# A nanobody against an electron transport protein of Megasphaera elsdenii

The target is a cysteine-rich chain, possibly a single domain, from an electron transport complex of Megasphaera elsdenii. The site is a patch of short helices and loops in which nonpolar side chains lie among lysine and arginine. The binder is a nanobody (VHH) of 122 residues. All structures here are computed, and each verdict on binding comes from judging a predicted interface, not from measurement.

Target sequence: MTGKVAEATEPKYAHIKCRGGNGIAKLAYEYKGIHDCAAAKIVQQGPKFCKFGCLGFGNCTRACPFGAMSMGENGLPVVNKTLCTGCGKCASVCPNHVIELLPVSAKVSISCSSKDFGAPAMKNCKALCLGCGSCMRNCSHQEEGAIKIIDHLAVVNQDICHNCDNATCLTKCPTGAINEMIKGSFKKEENVG

Starting nanobody: QVQLQESGGGLVQPGGSLRLSCSASGSGFEYPMMGWYRQALGKQRELVANINIYGSTYYIDSVKGRFTISRDNAKNMVYLQMNSLKPEDTAVYFCNALALDLDGDPSVEEYWGQGTQVTVSS

Structure prediction before any mutation:
């Protein structure tokens, strides 16, 4: 009874931790099986060279009871933040576990689940996190630990990044795996001298 | 080690154009990100533009539509075409690159050029 008790009531939405859609994530083969993520994963862990990303067959969209998710033109799910209740049913059916519940107030996050790294990883996907640490080293809140590299993947601490007005990480990520969740979050006021 | 060498700076009238070039030298590296920063007298260095190895670009608002960044991956060159130059573009322009060792661990190191002066005077 000595610490501040955090309320578990901040609204959340399903965030898709993959930007490796059509033309972005390299395919190892053409998948011709059942259009189901679990079925596709059984075949050599899916058709993408990246074994961590979205499989692209929409199990999450079919599981959503609120109509908050649909498959985008790039082959990745798109979440309507207004309709999403944060229930987590989509995350429970994703066989690659690329869906997390993110506060609706989050300004930046990581949109990659890859634990591959370095030059070989760049050949598998144009949008994956390289594990390079550029975002962490150039973060204006580095001393507070706003961004860490864990298992070759950038991890954003939303409690720290909530207060950020100048997301240098966005300009220092070579693949865009760290990206803006709310358009216009970092626009500066005109007439600052 | 990686060395970045800029060229193409100079004096130009308002409305004029300059093209900056930067070469990255060093064997065994790739450059997932290359870009340009600038520092005006008495001010902090600020980003101008970045371009990743796949050609995706970013520009600060004050240069959008006037500046174009491009790169030649085979030559490890990055370019900044600066059109419609204004006196407020006067600064030292620095080439910047993230260098990844092709056979090493997944960390990158950031490198800077020596800078090239761009002066826009009426």
């Amino acid at each position: 009874m000595t610490g501040k008790v955090a309320e578990a009531t901040e609204p959340k939405y399903a965030h898709i931790k993959c930007r490796g859609g059509n033309g972005i994530a390299k395919l190892a083969y053409e998948y011709k099986g059942i259009h189901d993520c679990a079925a596709a994963k059984i075949v050599q862990q899916g058709p993408k060279f990246c074994k961590f990303g979205c499989l692209g067959f929409g199990n999450c969209t079919r599981a959503c009871p609120f109509g908050a998710m649909s498959m985008g033109e790039n082959g990745l799910p798109v979440v309507n933040k207004t309709l999403c209740t944060g229930c987590g049913k989509c995350a429970s059916v994703c066989p690659n576990h690329v869906i997390e519940l993110l506060p609706v107030s989050a300004k930046v996050s990581i949109s990659c689940s890859s634990k591959d790294f370095g030059a070989p990883a760049m050949k598998n996907c144009k949008a994956l996190c390289l594990g390079c640490g550029s975002c962490m080293r150039n973060c204006s809140h580095q001393e507070e630990g706003a961004i860490k590299i864990i298992d070759h993947l950038a991890v954003v601490n939303q409690d720290i990044c909530h207060n950020c007005d100048n997301a240098t990480c966005l300009t220092k990520c070579p693949t865009g795996a760290i990206n803006e969740m709310i358009k216009g979050s970092f626009k500066k006021e005109e007439n600052v001298g | 080690q990686v060395q970045l060498q800029e060229s193409g700076g100079g004096l130009v009238q308002p409305g004029g154009s300059l093209r900056l070039s930067c070469s990255a030298s060093g064997s065994g590296f790739e450059y997932p990100m290359m870009g340009w920063y600038r520092q005006a007298l008495g001010k902090q260095r600020e980003l101008v533009a970045n371009i990743n190895i796949y050609g995706s670009t970013y520009y600060i608002d004050s240069v959008k539509g006037r500046f174009t960044i491009s790169r030649d991956n085979a030559k490890n060159m990055v370019y900044l075409q600066m059109n419609s130059l204004k006196p407020e573009d006067t600064a030292v322009y620095f080439c910047n690159a993230l260098a990844l060792d092709l056979d090493g661990d997944p960390s990158v190191e950031e490198y800077w050029g020596q800078g090239t002066q761009v002066t826009v005077s009426s």

Numbering runs sequentially along each chain and follows no antibody scheme. In the starting model, the binder's CDR1 rests on target L130 and P174, and its CDR2 forms hydrogen bonds to the backbone of target M122, T171 and P174. CDR3 covers target F117, A119, M122 and C132, while binder Y37 and E110 make polar contacts with target K172.

Each round makes replacements in the parent, meaning the best design so far, and is judged against it.

## Round 1: M33I and L100I

Binder M33, in CDR1, packs against target P174, and binder L100, in CDR3, against target A119 and M122. Both become isoleucine. The resulting binder is predicted to stick to the target less well than the parent, which is retained.

No reliable pose emerges, so there are no new contacts to read. Isoleucine branches next to the backbone and may fit poorly at either position, but the two effects cannot be separated.

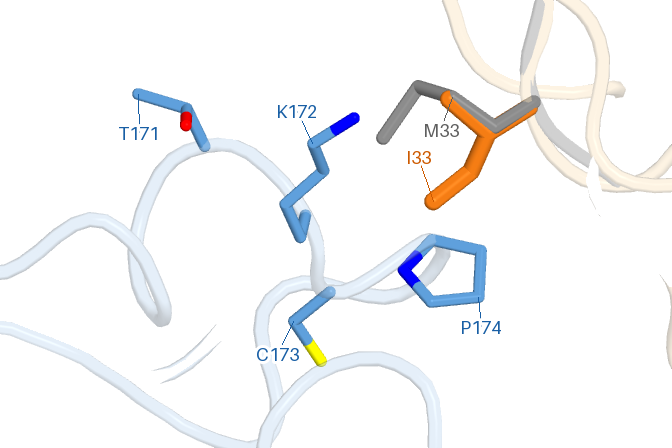
M33I laid onto the parent's pose near target T171, K172, C173 and P174, with the old side chain gray, the new one orange and target residues blue. Only one of the repeated predictions is pictured each time, with dashes for its possible hydrogen bonds; the description keeps to bonds found in a majority of the models.

## Round 2: S107D

Binder S107, in CDR3, only grazes target C132. Following its replacement by aspartate, predicted affinity increases greatly, and the variant becomes the parent.

D107 forms a salt bridge with target R137. Its neighbor V108 gains a backbone-to-backbone hydrogen bond with target C132, and binder P32 and M33 add contacts with target M122 and K172, respectively. A little-used position now offers a partner to the arginine, which probably helps seat the loop.

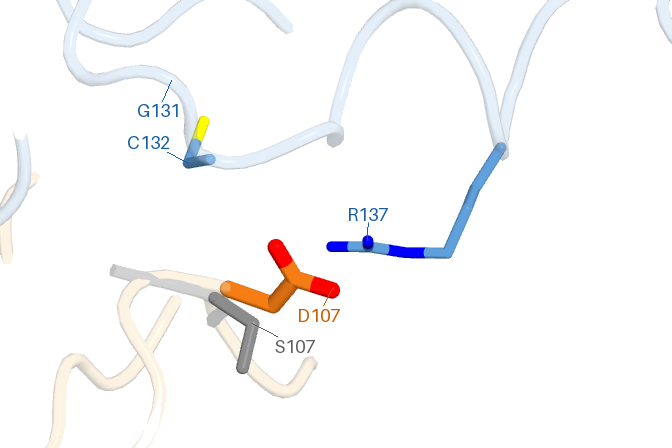
S107D beside target G131, C132 and R137.

## Round 3: P32L

Binder P32, in CDR1, lies against target M122, L130 and P174, and is replaced by leucine. For binding to the target, P32L is predicted to be beneficial, and it is carried forward.

L32 has no lasting contact with the target, and the pose shifts. Binder Y31 now meets target M122 and binder L47 meets F186, while binder R38 comes near the like charge of target K188. Binder N52 loses its hydrogen bond to target P174, and binder L100 and P106 leave A119 and F117, respectively. Removing the proline ring may let the nanobody settle differently, although this mixed exchange of contacts does not itself explain the gain.

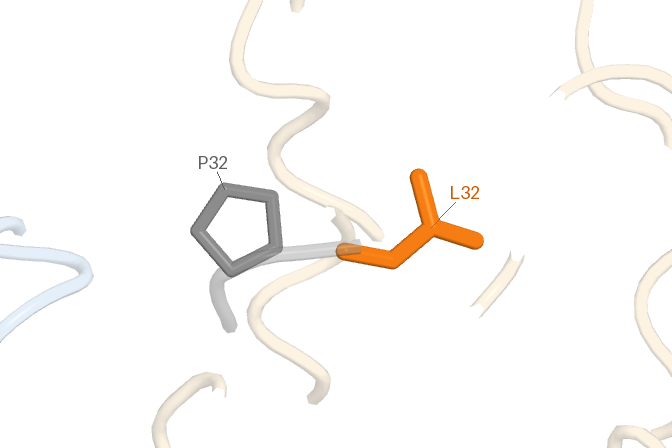
P32L with the old binder laid onto the new pose, where no target residue is close enough to be drawn.

## Round 4: G104S

Binder G104, in CDR3, makes no persistent contact with the target. The binder bearing serine here is expected to stick about as well as the parent, and the replacement is not kept.

S104 brushes target F117 and H152, and binder Y37 loses its hydrogen bond to target K172. The position seems to lie at the rim, where a small side chain matters little.

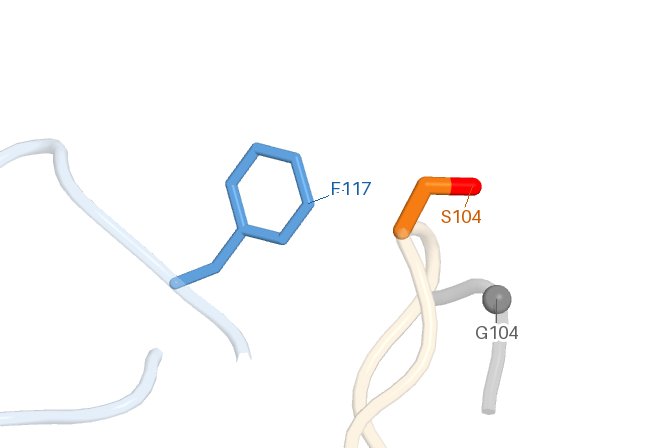
G104S near target F117.

## Round 5: M33L and D107N

Binder M33, which packs against target C173 and P174, becomes leucine, and binder D107, paired with target R137, becomes asparagine. Computed affinity is roughly maintained, and the parent stays.

L33 lies against target K172 and P174, and N107 holds target R137 through a hydrogen bond. A neutral polar partner may therefore suffice for this arginine, though one replacement could be masking the effect of the other.

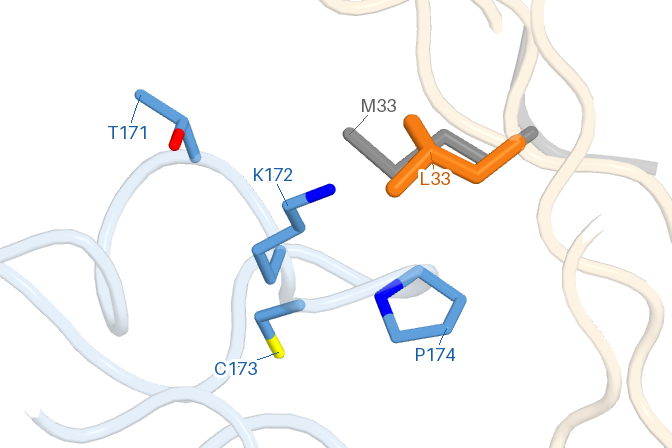
M33L near target T171, K172, C173 and P174.

## Round 6: N50L

Binder N50, in CDR2, forms a hydrogen bond to the backbone of target T171. Replacing it with leucine is modelled as neutral for binding, and asparagine remains.

L50 packs against the same threonine. Binder L47 loses target F186, and binder R38 is no longer close to target K188. Nonpolar contact appears able to stand in for the hydrogen bond.

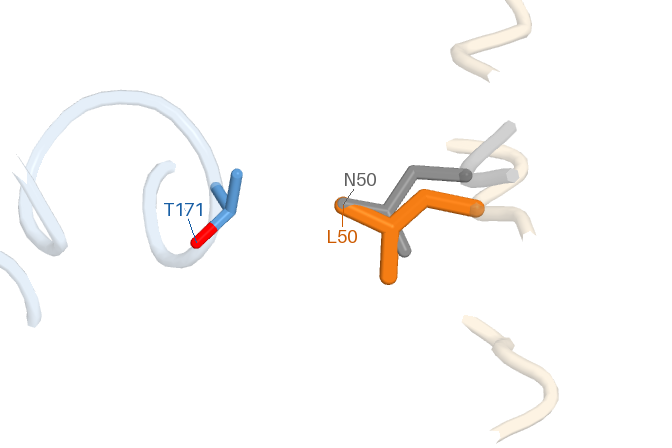
N50L beside target T171.

## Round 7: Y31F

Binder Y31, in CDR1, rests on target M122. With phenylalanine in its place, the binder is predicted to stick as well as the parent, which is unchanged.

F31 rests on the same methionine. The two side chains differ only by a hydroxyl, which seems to contribute little here.

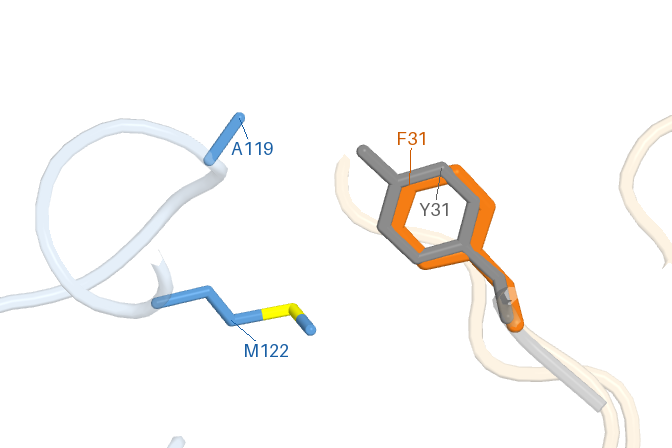
Y31F near target A119 and M122.

## Round 8: L98Y

Binder L98, at the base of CDR3, packs against target K172. Following L98Y, predicted affinity decreases, and leucine is retained.

Y98 keeps that packing and adds hydrogen bonds to target N138 and K172, so the contacts do not account for the loss. The larger ring may crowd the interface, or burying its hydroxyl may cost more than the new bonds return.

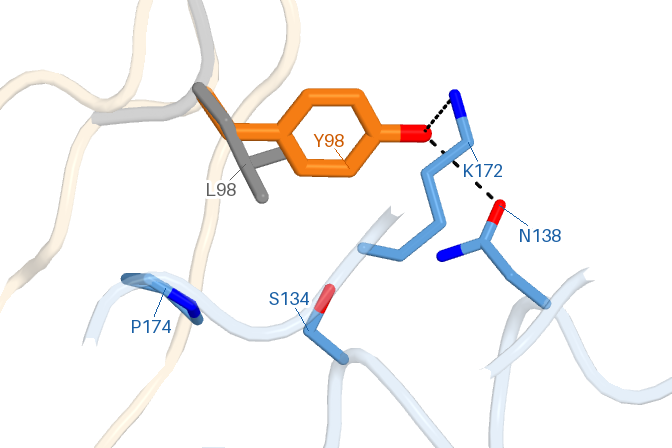
L98Y among target S134, N138, K172 and P174.

## Round 9: Y58W

Binder Y58, in CDR2, lies against target F186 and is replaced by tryptophan. The computed effect on binding is neutral, and the replacement is set aside.

W58 also lies against F186, while binder P106 loses contact with target H152. Either aromatic ring apparently serves, with no reward for the larger one.

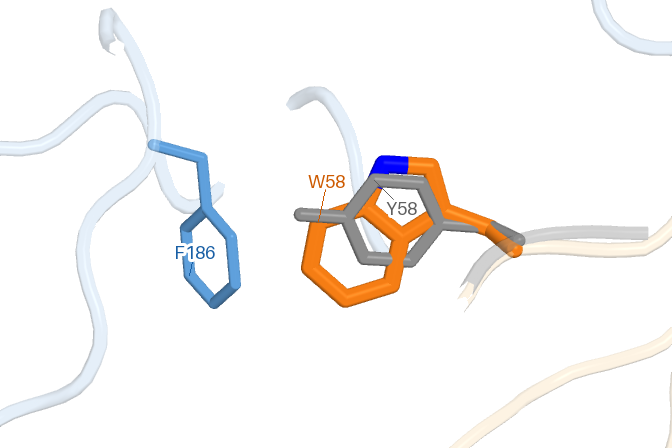
Y58W beside target F186.

## Round 10: Y54M

Binder Y54, in CDR2, packs against target K126 and T175. The binder bearing methionine here is predicted to stick better than the parent, and takes its place.

M54 keeps target K126 and reaches I24 and A127, and binder R38 no longer sits close to target K188. A flexible nonpolar chain probably follows this surface, including the hydrocarbon stem of the lysine, more closely than a rigid ring does.

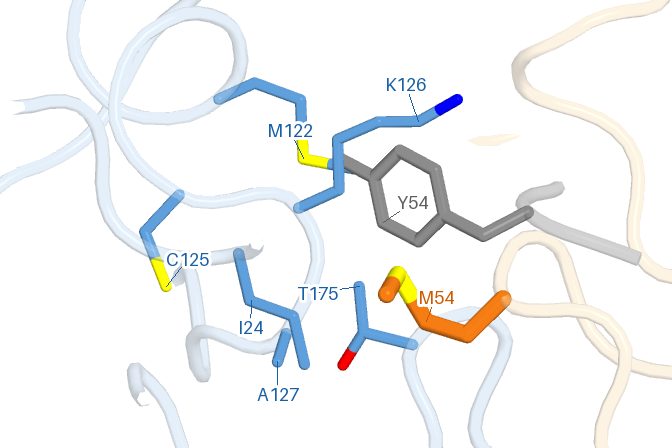
Y54M among target I24, M122, C125, K126, A127 and T175.

## Round 11: N50D

In the present parent, binder N50 only brushes target T171. With aspartate there, modelled affinity decreases sharply, and the variant is dropped.

D50 merely grazes target K188 and forms no salt bridge. Binder Y58 gains contact with that lysine, but binder M33 and L47 lose target C173 and F186, respectively. Since uncharged leucine is tolerated here, the likely cost is a carboxylate partly removed from water without a good partner.

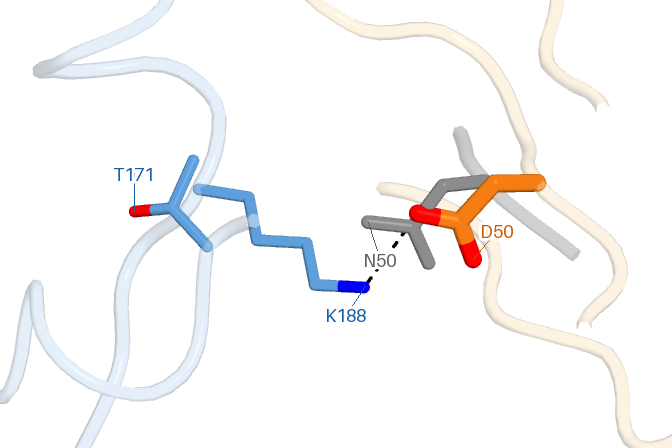
N50D near target T171 and K188.

## Round 12: Y31L

Binder Y31, still resting on target M122, is replaced by leucine. For binding, Y31L is expected to be neutral, and tyrosine stays.

L31 makes no consistent contact with the target, and binder I60 picks up target K188. Taken with Y31F, this suggests that little depends on the ring at position 31.

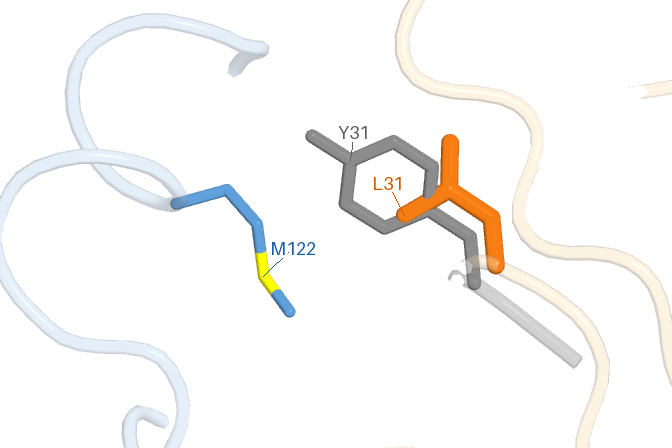
Y31L near target M122.

## Round 13: M33R and V108Q

Binder M33, against target K172, C173 and P174, becomes arginine, and binder V108, against target C132 and S134, becomes glutamine. This binder is predicted to stick far worse than the parent and is discarded.

The model finds no dependable pose. Arginine would bring positive charge near target K172, and glutamine would put a longer polar chain where a compact one packs. Either or both could be responsible.

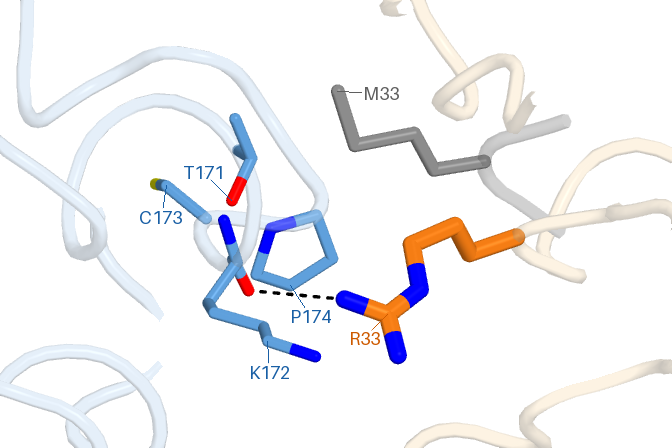
M33R near target T171, K172, C173 and P174.

## Round 14: Y58E

Binder Y58, the ring against target F186, is replaced by glutamate. Computed affinity decreases relative to the parent, which is kept.

E58 packs against target K188 and forms a salt bridge with it, in place of the contact with F186. Since tryptophan preserves both that contact and the predicted affinity, aromatic packing seems worth more here than an ion pair.

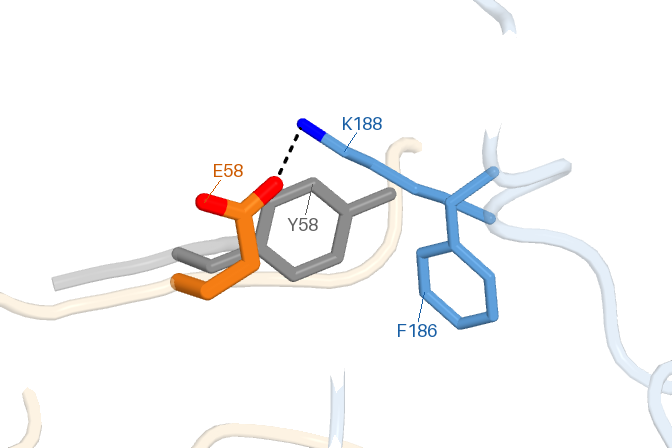
Y58E near target F186 and K188.

## Round 15: L102I

Binder L102, in CDR3, covers target G118, A119 and M122. Its replacement by isoleucine is predicted to be neutral for binding and is not adopted.

I102 still packs against target A119 and M122 and makes a backbone-to-backbone hydrogen bond with A119. Elsewhere, binder E46 pairs with target K188. The patch seems to accept either branched nonpolar shape.

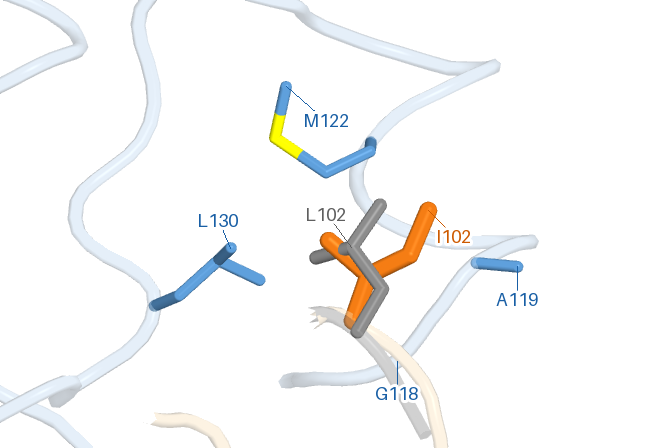
L102I near target G118, A119, M122 and L130.

## Round 16: M33G

Binder M33, against target K172, C173 and P174, is replaced by glycine, this time as a single change. The variant is modelled as sticking far worse than the parent, and methionine is retained.

G33 scarcely reaches target P174, and new contacts from binder N52 to target T175 and binder I53 to target K126 do not compensate. Having no side chain at all may leave the proline uncovered, and glycine may also loosen the CDR1 backbone.

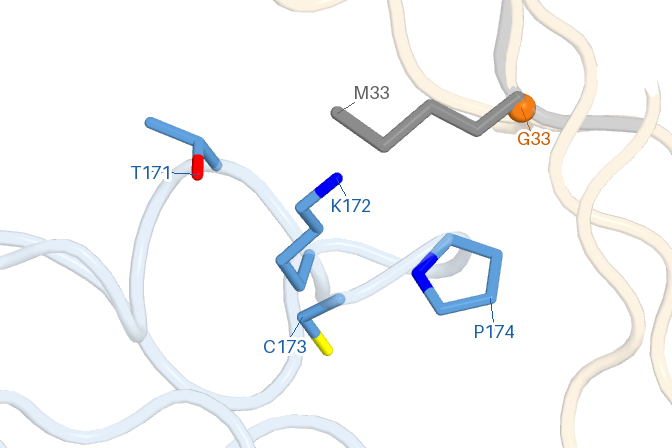
M33G near target T171, K172, C173 and P174.

## Round 17: M54D

Binder M54 packs against target I24, K126 and A127. Following its replacement by aspartate, predicted affinity falls steeply, and the parent stands.

D54 forms a salt bridge with target R19 and still touches K126, but gives up I24 and A127. Binder S56 gains a hydrogen bond to target R19, while binder P106 loses target L130. Tyrosine also lacks the contacts with I24 and A127 and fares worse than methionine, so nonpolar coverage is probably what this position needs.

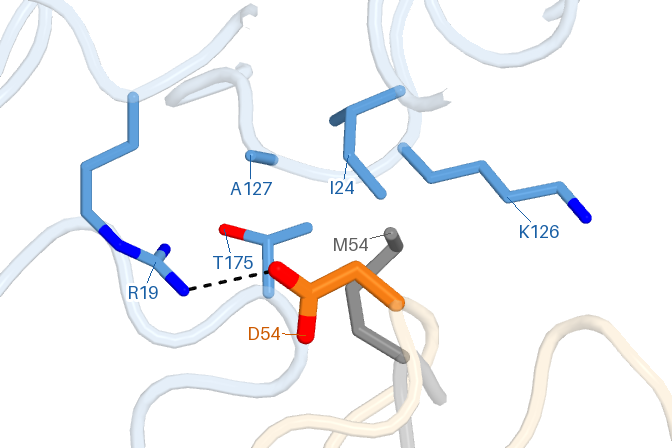
M54D among target R19, I24, K126, A127 and T175.

## Round 18: M33S and S56R

Binder M33, against target K172, C173 and P174, becomes serine. Binder S56, in CDR2, has no lasting target contact and becomes arginine. Together the replacements are predicted to be beneficial for binding, and both are kept.

S33 still packs against target P174, R56 forms a salt bridge with target E180, and binder N50 and Y58 pack against target T171. The new ion pair is a plausible contributor, but neither replacement is tested alone. Methionine's bulk is dispensable in this setting, which hints that glycine's trouble lies in its flexibility or in its near loss of P174.

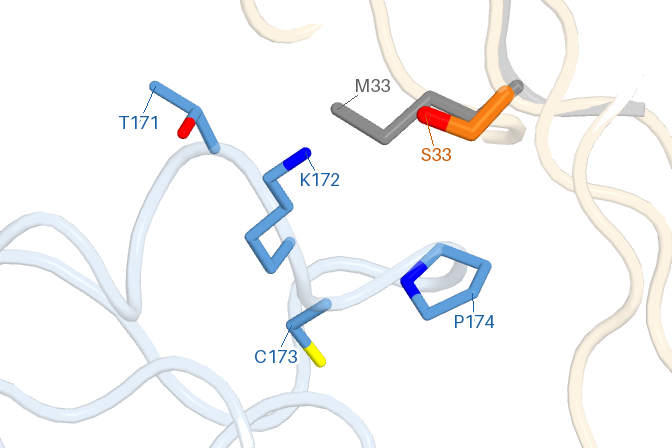
M33S near target T171, K172, C173 and P174.

## The resulting design

The best design overall carries P32L, M33S, Y54M, S56R and S107D. Its modelled interface is confident, and it is predicted to bind far better than the starting nanobody.

Final sequence: QVQLQESGGGLVQPGGSLRLSCSASGSGFEYLSMGWYRQALGKQRELVANINIMGRTYYIDSVKGRFTISRDNAKNMVYLQMNSLKPEDTAVYFCNALALDLDGDPDVEEYWGQGTQVTVSS

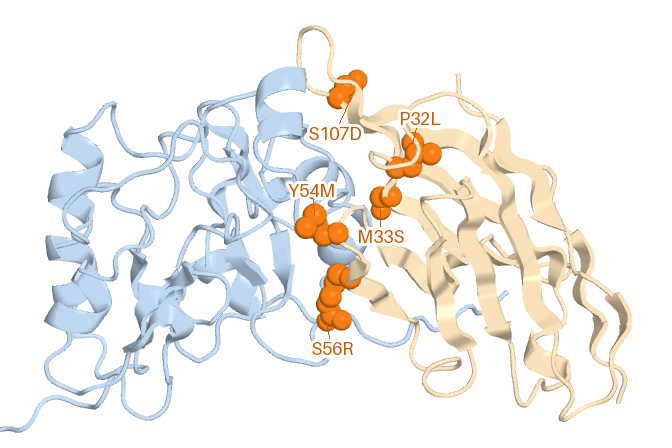
The whole final complex, with the target pale blue, the binder pale orange and the side chains that differ from the start as orange spheres.

## What this target asks of a binder

The predictions favor nonpolar coverage of the target around M122, L130, C132 and P174, supplied by binder I53, L100, L102, P106 and V108. They favor a flexible nonpolar side chain at binder position 54, against target I24, K126 and A127, and an aromatic one at 58, against F186. Position 33 should stay in contact with target P174, which methionine, leucine and serine all manage. Leucine is preferred to proline at 32, apparently through an indirect effect on the pose.

Around this packing, the favored design pairs binder D107 with target R137, the clearest single gain, although asparagine may also serve. Binder E110 pairs with target K172 and binder R56 with target E180, but neither pair is tested in isolation. Binder positions 31, 102 and 104 tolerate the modest changes tried, and 50 accepts asparagine or leucine.

The predictions disfavor acidic residues at binder positions 50, 54 and 58, glycine at 33 and tyrosine at 98, as well as the pairs M33I with L100I and M33R with V108Q. On this surface, a new salt bridge accompanies a predicted gain where it comes from a little-used position, and a predicted loss where it displaces nonpolar packing.